# A nanobody against a SPOR domain-containing protein from Bacillota

The binder covers a mostly polar, charged face of the target with a few greasy patches: an exposed strand, parts of its neighbours, the flexible stretch near the N-terminus and the last residues of the chain. The target is a SPOR domain-containing protein from Bacillota, and SPOR domains are best known for binding the bacterial cell wall. The structures and binding outcomes on this page all come from computation; none is measured.

Target sequence: MAENNATEAQEPIKKAKAYEITSKAFEKRSEAAGEAAEAKIKGIAPVLVIEGGMYKLFYTTEPTKAAAEKLLKTIKDAGLSAEIKGLE

Starting nanobody sequence: EVQLVESGGGLVQTGDSLRLSCAASGSTGIISRMAWFRQAPGKQRELVARVKSDGSTMYADFAKVRFTISRDTAKQTVYLQMSSLRPEDTAVYYCAVVDKGDIYWGQGTQVTVSS

The two are predicted to dock like this:
């Protein structure tokens, strides 16, 4: 499944169910940045984001629950924090 | 079905400003989330900013100072005001909205920033 090439961005899908994957919230930017650097070493390229004064890593939005759970497992197996949320 | 039309991209110089717009049609209610993503050549698509129906925002760290996301609920339109543009902002910018649990994507608008 996930080789380094497999983590490249997918072409946008016009309509899909949306499952968002993020890290836990961090109080300090350096904590989030450290985890982002760790993820990048392992071939996972999250975006560092700011929401409500907290820092998070935004991984992706997946079109199916199965795809989201697979990526969630990959992130957690790498020792990184991750949460899955179905959007409404 | 929601349909999205992005506009406002173009070729600009370092330091310029641009305002991207994305008009959503076909929703019968308030769209819960509207967002901008971008994708540069050879890179993964990345979140730039998101605004929810309650007005709360999320910004990528690289965008927090130079970019402002806003929405006009009456027009169901999301904007991205980009200032102090740099060559690394060059990308295709995609509008995304979440309506009733479905995410919809625009076709993208090219932003090119020359030095």
């Amino acid at each position: 499944m996930a080789e380094n090439n497999a983590t490249e961005a997918q072409e946008p899908i016009k309509k899909a169910k949306a499952y968002e994957i993020t890290s836990k919230a961090f109080e300090k930017r350096s904590e989030a940045a450290g985890e982002a650097a760790e993820a990048k070493i392992k071939g996972i390229a999250p975006v560092l984001v700011i929401e409500g004064g907290m820092y998070k890593l935004f991984y992706t939005t997946e079109p199916t629950k199965a795809a989201a759970e697979k990526l969630l497992k990959t992130i957690k197996d790498a020792g990184l924090s991750a949460e899955i949320k179905g959007l409404e | 079905e929601v349909q999205l039309v992005e506009s406002g991209g173009g070729l600009v110089q370092t330091g310029d400003s641009l305002r991207l717009s994305c008009a959503a049609s076909g929703s019968t209610g308030i769209i819960s989330r509207m967002a901008w993503f971008r994708q540069a050549p050879g890179k993964q698509r990345e979140l730039v900013a998101r605004v929810k129906s309650d007005g709360s925002t999320m910004y990528a760290d690289f965008a927090k100072v130079r970019f402002t996301i806003s929405r006009d609920t009456a027009k169901q339109t999301v904007y991205l005001q980009m200032s102090s543009l740099r060559p690394e902002d060059t990308a295709v910018y995609y509008c995304a909205v979440v309506d009733k649990g479905d995410i919809y994507w625009g076709q993208g608008t090219q932003v090119t920033v020359s030095s």

Residue numbers simply count along each chain shown, not an antibody numbering scheme.

In the starting model, binder R50 (CDR2) forms salt bridges with target E20 and E51, and binder D61 (framework) forms one with target R29. The backbones of binder Y59 and D61 hydrogen-bond to the strand at target I50 and L48. Binder F37 and L47 pack on target F58, while binder M58 packs on target V49 and E51. CDR3 lies along target K15 to A18, with binder V98 against target L87. Binder R33 and K52 sit near target K85, which has the same charge.

Each mutant below is compared with the parent, the best design so far.

## 1. R33W and T57Y

Given R33W and T57Y together, the model would expect binding that is essentially unaltered, so the parent stays as it was. In the parent, R33 (CDR1) places its positive charge near target K85; W33 packs on target L87 instead. At position 57 (CDR2), threonine and tyrosine alike make only slight contact with target I50, E51 and G52. An aromatic ring plausibly suits greasy L87, but any gain is too small to show in the prediction.

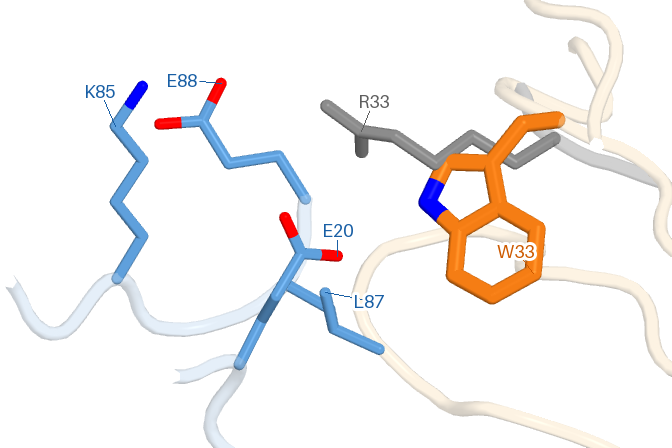
Close-up of R33W, with the old side chain in gray, the new one in orange and target residues E20, K85, L87 and E88 in blue. These views use one predicted model apiece and draw its polar contacts as dashes; the text counts only contacts that most of the models share.

## 2. T57I and G101N

In this model, T57I with G101N appears to leave the binder worse at binding the target, and the parent is kept. I57 touches the same target residues as lightly as T57 did. G101 (CDR3) has only light contact with the target, whereas N101 packs on target L87 and E88 and hydrogen-bonds to their backbone. Meanwhile, the salt bridge from binder E1 to target K15 disappears. The added contacts at position 101 therefore don't explain the predicted loss, and the two substitutions can't be separated.

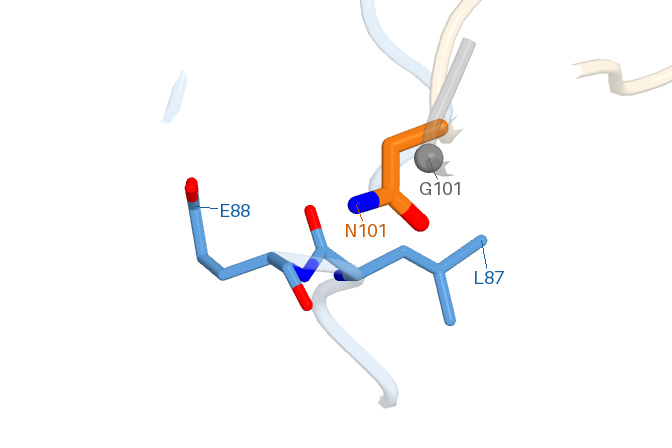
Close-up of G101N beside target residues L87 and E88.

## 3. R50H and G101F

The likely effect of R50H plus G101F is that binding gets much weaker, so neither substitution is carried forward. R50 (CDR2) bridges target E20 and E51 in the parent, and G101 sits lightly among target K17, A18, L87 and E88. The model doesn't place this mutant reliably, so its new contacts can't be read. One plausible reason is charge: histidine is mostly neutral at physiological pH and would pair less well with two glutamates. The bulky F101 may contribute too.

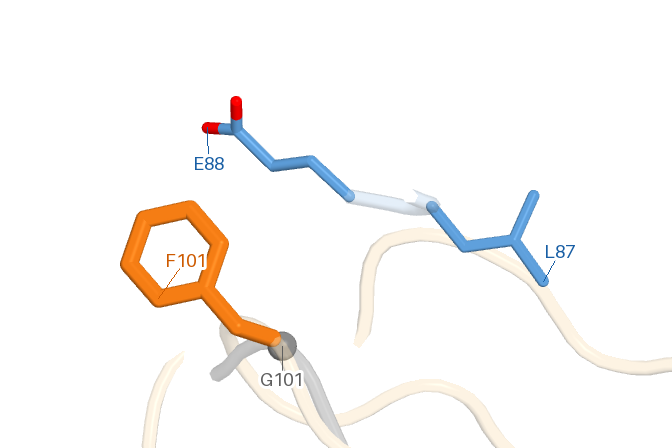
Close-up of G101F beside target residues L87 and E88.

## 4. M58F and D102E

The M58F, D102E variant's predicted binding to the target falls far below the running best, and the parent remains unchanged. M58 (CDR2) packs on target V49 and E51; D102 (CDR3) packs on target K15 and pairs with K17. Again the predicted placement is too uncertain to show what replaces these contacts. Glutamate keeps the negative charge of aspartate, so the rigid ring of F58 may be the harder change to fit, though the pair leaves this open.

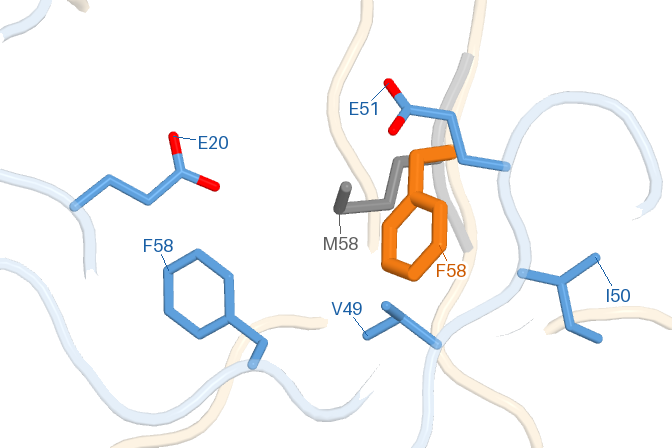
M58F laid onto the earlier design's pose, near target residues E20, V49, I50, E51 and F58.

## 5. K100D and I103V

K100D and I103V together probably impair binding, and the parent stays in place. K100 (CDR3) only grazes target E88, and D100 has no lasting contact. I103 packs on target A16 and A18 and makes a backbone hydrogen bond to A16; V103 keeps only the packing on A18. The backbone bond from binder W105 to target K14 also goes, while G101 gains one to A18. Valine's smaller side chain may fill the site less well, but K100D could share the blame.

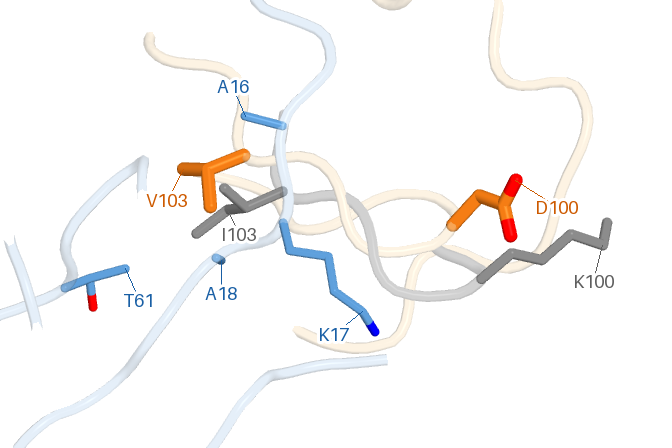
Close-up of I103V and K100D near target residues A16, K17, A18 and T61.

## 6. M58A and K100R

Given M58A with K100R, the model would expect binding that is diminished, so the parent is retained. M58 packs on both target V49 and E51, whereas A58 reaches only E51. R100 grazes target E88 just as K100 did, and binder R33 picks up a salt bridge with target E20. Despite that new bridge, the prediction is worse. The short alanine side chain, which gives up the contact with V49, is a reasonable suspect.

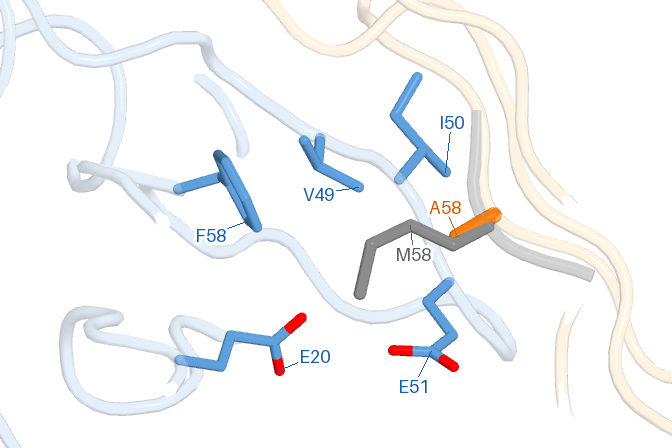
Close-up of M58A near target residues E20, V49, I50, E51 and F58.

## 7. M58A and I103Y

In this model, M58A combined with I103Y appears to leave the binder much worse at binding the target; the parent is still the one to build on. The parent's M58 packs on target V49 and E51, and its I103 on A16 and A18. The mutant has no dependable predicted placement, so the fate of these contacts is unknown. Losing bulk at 58 while adding a large, partly polar ring at 103 could upset both places, but the model doesn't show which matters more.

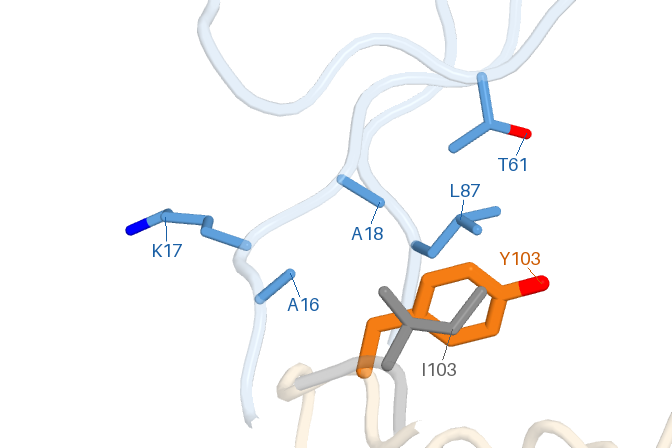
Close-up of I103Y near target residues A16, K17, A18, T61 and L87.

## 8. G101L and D102E

The likely effect of G101L and D102E is that binding gets weaker, and the parent is not replaced. L101 packs on target L87 and E88, where G101 made only light contact. E102 packs on target K15 and K17 and pairs with both, while D102 paired with K17 alone. The mutant thus gains contacts at both positions and is still predicted to be worse. The contacts don't explain this; a strained loop, with a bulky side chain in place of glycine, is one possibility.

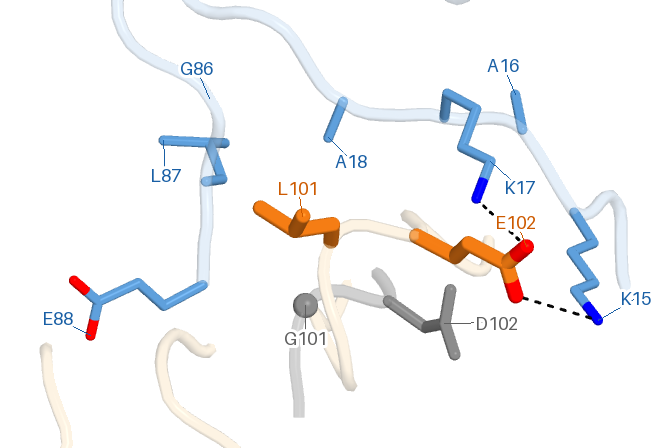
Close-up of G101L and D102E near target residues K15, A16, K17, A18, G86, L87 and E88.

## 9. K52R and I103L

The K52R, I103L variant is predicted to outperform the running best, and both substitutions are carried into the new parent. R52 (CDR2) stays close to target K85 with the same positive charge as K52. L103 keeps the backbone hydrogen bond to target A16 and the packing on A18, but trades the packing on A16 for packing on T61. Binder G101 also gains a backbone bond to A18. Leucine's different shape may let it reach T61, though K52R may also help.

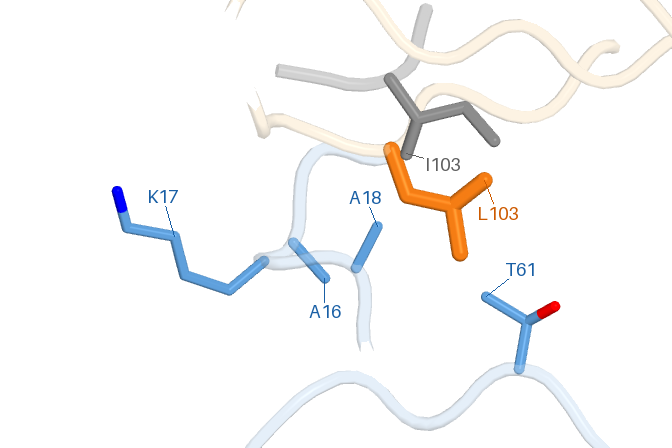
Close-up of I103L near target residues A16, K17, A18 and T61.

## 10. D102A and L103R

D102A with L103R probably impairs binding severely, so the parent keeps D102 and L103. D102 now pairs with both target K15 and K17, and A102 has no lasting contact. L103 packs on target A18 and T61, but R103 only brushes T61. The binder's predicted pose shifts, and the hydrogen bonds from S32 to E88 and from G101 to A18 are lost. Putting a charged side chain where leucine packed is a likely part of the problem.

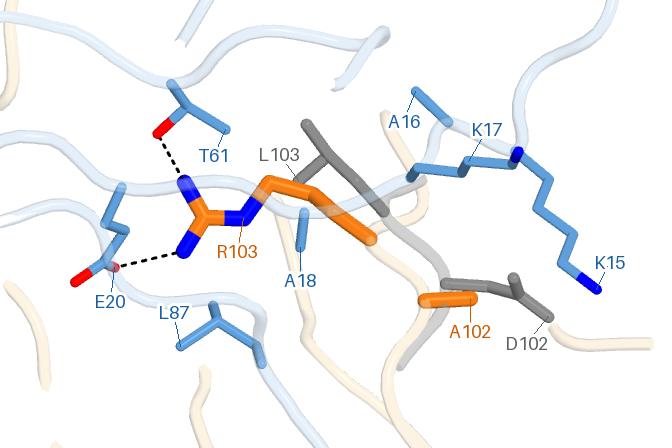
Close-up of L103R and D102A near target residues K15, A16, K17, A18, E20, T61 and L87.

## 11. R33S and D102S

Given R33S and D102S, the model would expect binding that is improved, and both substitutions enter the new parent. R33 packs on target L87 but sits near like-charged K85; S33 makes no lasting contact. S102 only grazes target K17, giving up D102's salt bridges with K15 and K17. The pose shifts: D61 now packs on target R29, while L103 keeps T61 but loses A16 and A18. Relief from the repulsion at K85 may help, even though contacts are lost overall.

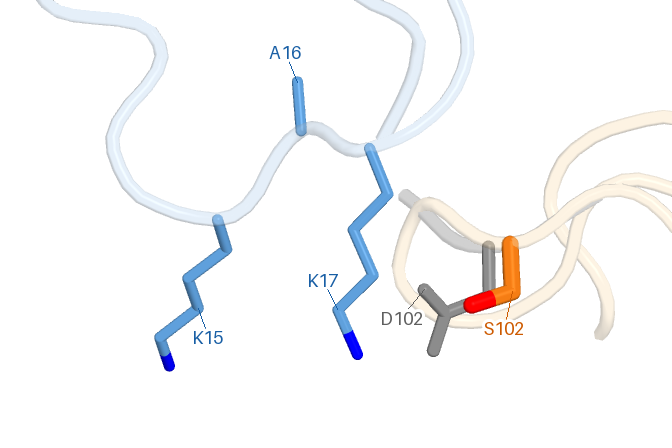
Close-up of D102S near target residues K15, A16 and K17.

## 12. M58A and S102N

In this model, M58A plus S102N appears to leave the binder much worse at binding the target, and the parent stands. A58 keeps the packing on target E51 but loses V49. N102 packs on target K15, where S102 only grazed K17. L103 recovers its contacts with target A16 and A18 but loses T61, and D61 no longer packs on R29. Less greasy surface at 58 is a plausible cause, though the substitutions aren't isolated.

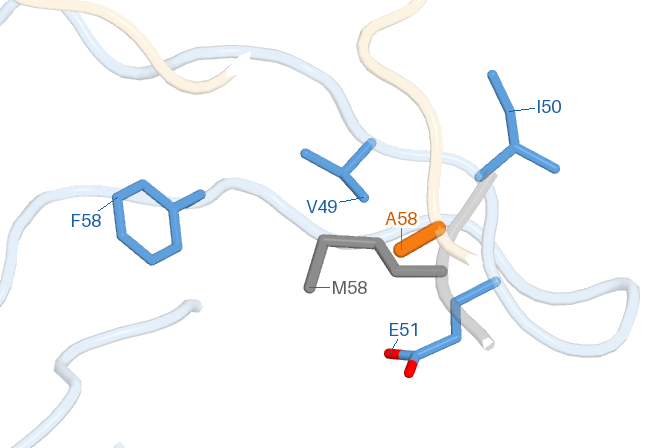
Close-up of M58A near target residues V49, I50, E51 and F58.

## 13. R52K and L103W

The likely effect of R52K with L103W is that binding gets much weaker; the parent holds on to R52 and L103. In this parent R52 forms a salt bridge with target E20, which K52 doesn't keep. W103 packs on target A18, T61 and L87 and bonds through its backbone to A16, well beyond L103's packing on T61. More contact at 103 evidently doesn't guarantee a better prediction. The lost bridge to E20 may weigh more, or the large ring may fit poorly.

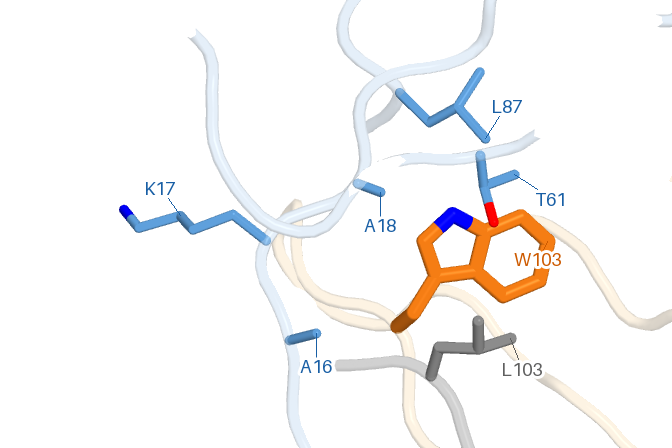
Close-up of L103W near target residues A16, K17, A18, T61 and L87.

## 14. T57I and M58A

The T57I, M58A variant is predicted to underperform the running best by a wide margin, so the parent is unchanged. I57 still only skims target I50 and E51, having lost its touch on G52. A58 again packs on target E51 but not V49. S102 gains packing on target K15, without rescuing the prediction. The smaller side chain at 58 is the clearer loss, although T57I may add to it.

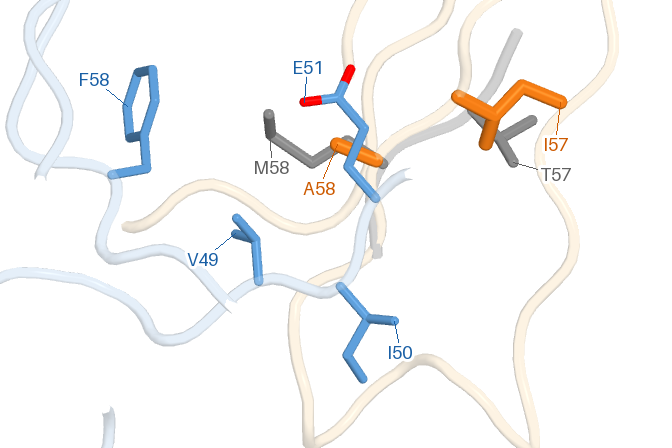
Close-up of M58A and T57I near target residues V49, I50, E51 and F58.

## 15. S33W and S102N

S33W and S102N together probably improve binding, and both are carried into the new parent. S33 has no lasting contact, while W33 hydrogen-bonds to target E20 and packs on T61 and L87. N102 merely grazes target A16, much as S102 grazed K17. R52 now packs on target K85 and M58 reaches F58, though D61 loses its packing on R29. Tryptophan's large aromatic surface is the likeliest source of the gain, but S102N came with it.

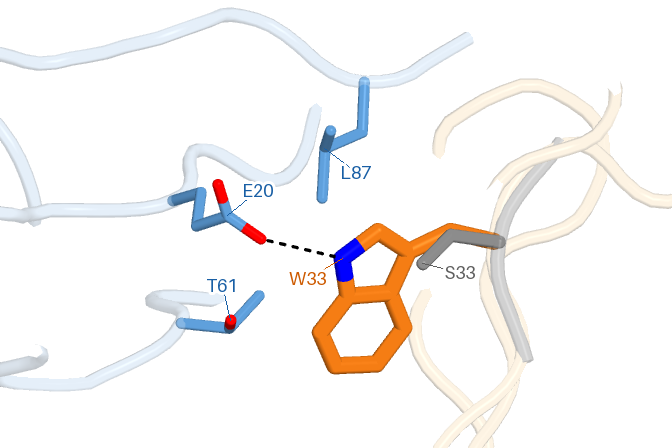
S33W near target residues E20, T61 and L87, with the old binder laid onto the new pose.

## 16. Y59N and G101L

Given Y59N and G101L, the model would expect binding that is greatly diminished, and the parent is kept. N59 (CDR2) retains the backbone hydrogen bond to target I50, so that bond can't account for the loss. L101 packs on target K17 but gives up G101's backbone bond to A18. S32 loses its bond to E88, V98 its packing on L87, and L103 its packing on T61. Bulk at 101 may disturb CDR3, while Y59N may contribute separately.

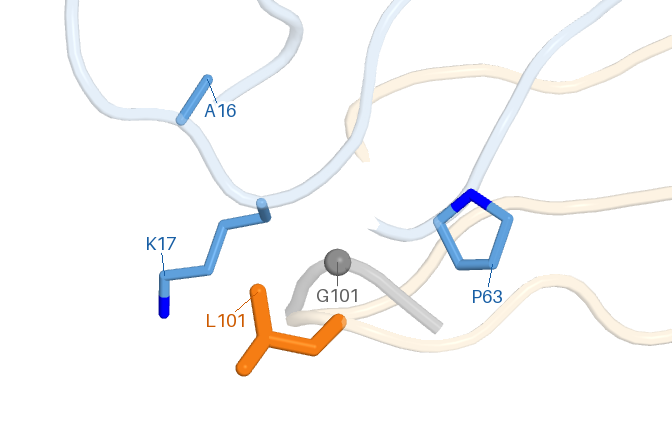
G101L near target residues A16, K17 and P63, with the old binder laid onto the new pose.

## 17. Y59I and L103Y

In this model, Y59I with L103Y appears to leave the binder far worse at binding the target, so the parent stays. I59 keeps the backbone bond to target I50, and Y103 still packs on T61 as L103 did. The losses lie elsewhere: S32 lets go of E88, F37 of F58 and V98 of L87. Why is unclear from the direct contacts; tyrosine's added size and polarity at 103 may suit the site less well than leucine.

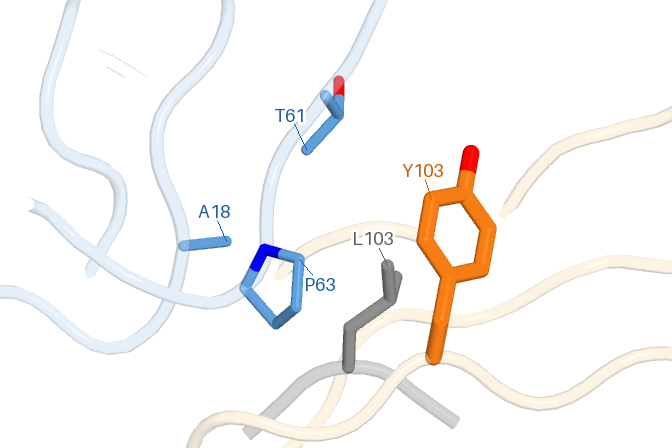
Close-up of L103Y near target residues A18, T61 and P63.

## The best design

The best design overall is the mutant from section 15. It differs from the start by R33W, K52R, D102N and I103L, and is predicted to bind far better.

Final nanobody sequence: EVQLVESGGGLVQTGDSLRLSCAASGSTGIISWMAWFRQAPGKQRELVARVRSDGSTMYADFAKVRFTISRDTAKQTVYLQMSSLRPEDTAVYYCAVVDKGNLYWGQGTQVTVSS

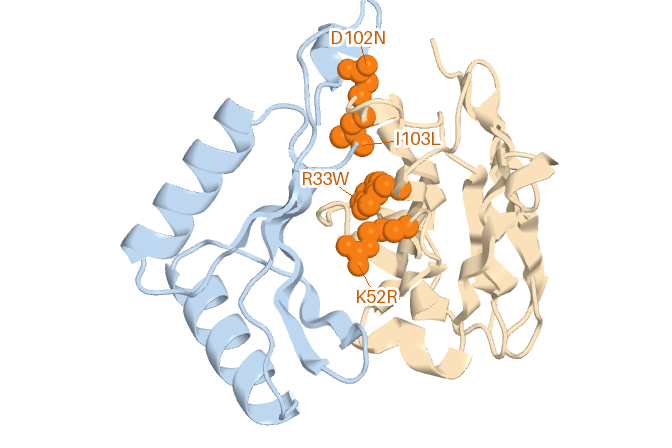
The whole final complex, with the target in pale blue, the binder in pale orange and the side chains that differ from the start as orange spheres.

## What this target wants from a binder

The predictions favor a binder that lines its backbone up with the target strand at L48 and I50, through positions 59 and 61, and frames it with matched charges. Position 50 is best kept as arginine, facing target E20 and E51, and D61 faces R29. The one substitution tried at 50 came with a change at 101, so its cost is uncertain.

Greasy contacts fill the gaps. Position 58 favors methionine: alanine is predicted to be worse in every pairing, and phenylalanine fails in its only one. Position 103 favors leucine, a medium-sized greasy side chain against T61; valine, tyrosine, tryptophan and arginine all appear in weaker mutants. Position 33 favors tryptophan, near E20, T61 and L87, though its benefit shows only in the later parent. F37 and L47 cover F58 and remain untested.

Position 101 is best left as glycine, since asparagine, phenylalanine and leucine all coincide with losses, even when they add contacts. Tyrosine is the safe choice at 59. Arginine at 52 looks useful, but is never tested alone. Position 102 doesn't need a negative charge: serine and asparagine both occur in improved designs.

The things to avoid are a charged side chain at 103, a shortened one at 58 and bulk at 101. Contact number alone is a poor guide here, and because every mutant carries two substitutions, each of these lessons is a lead to test singly.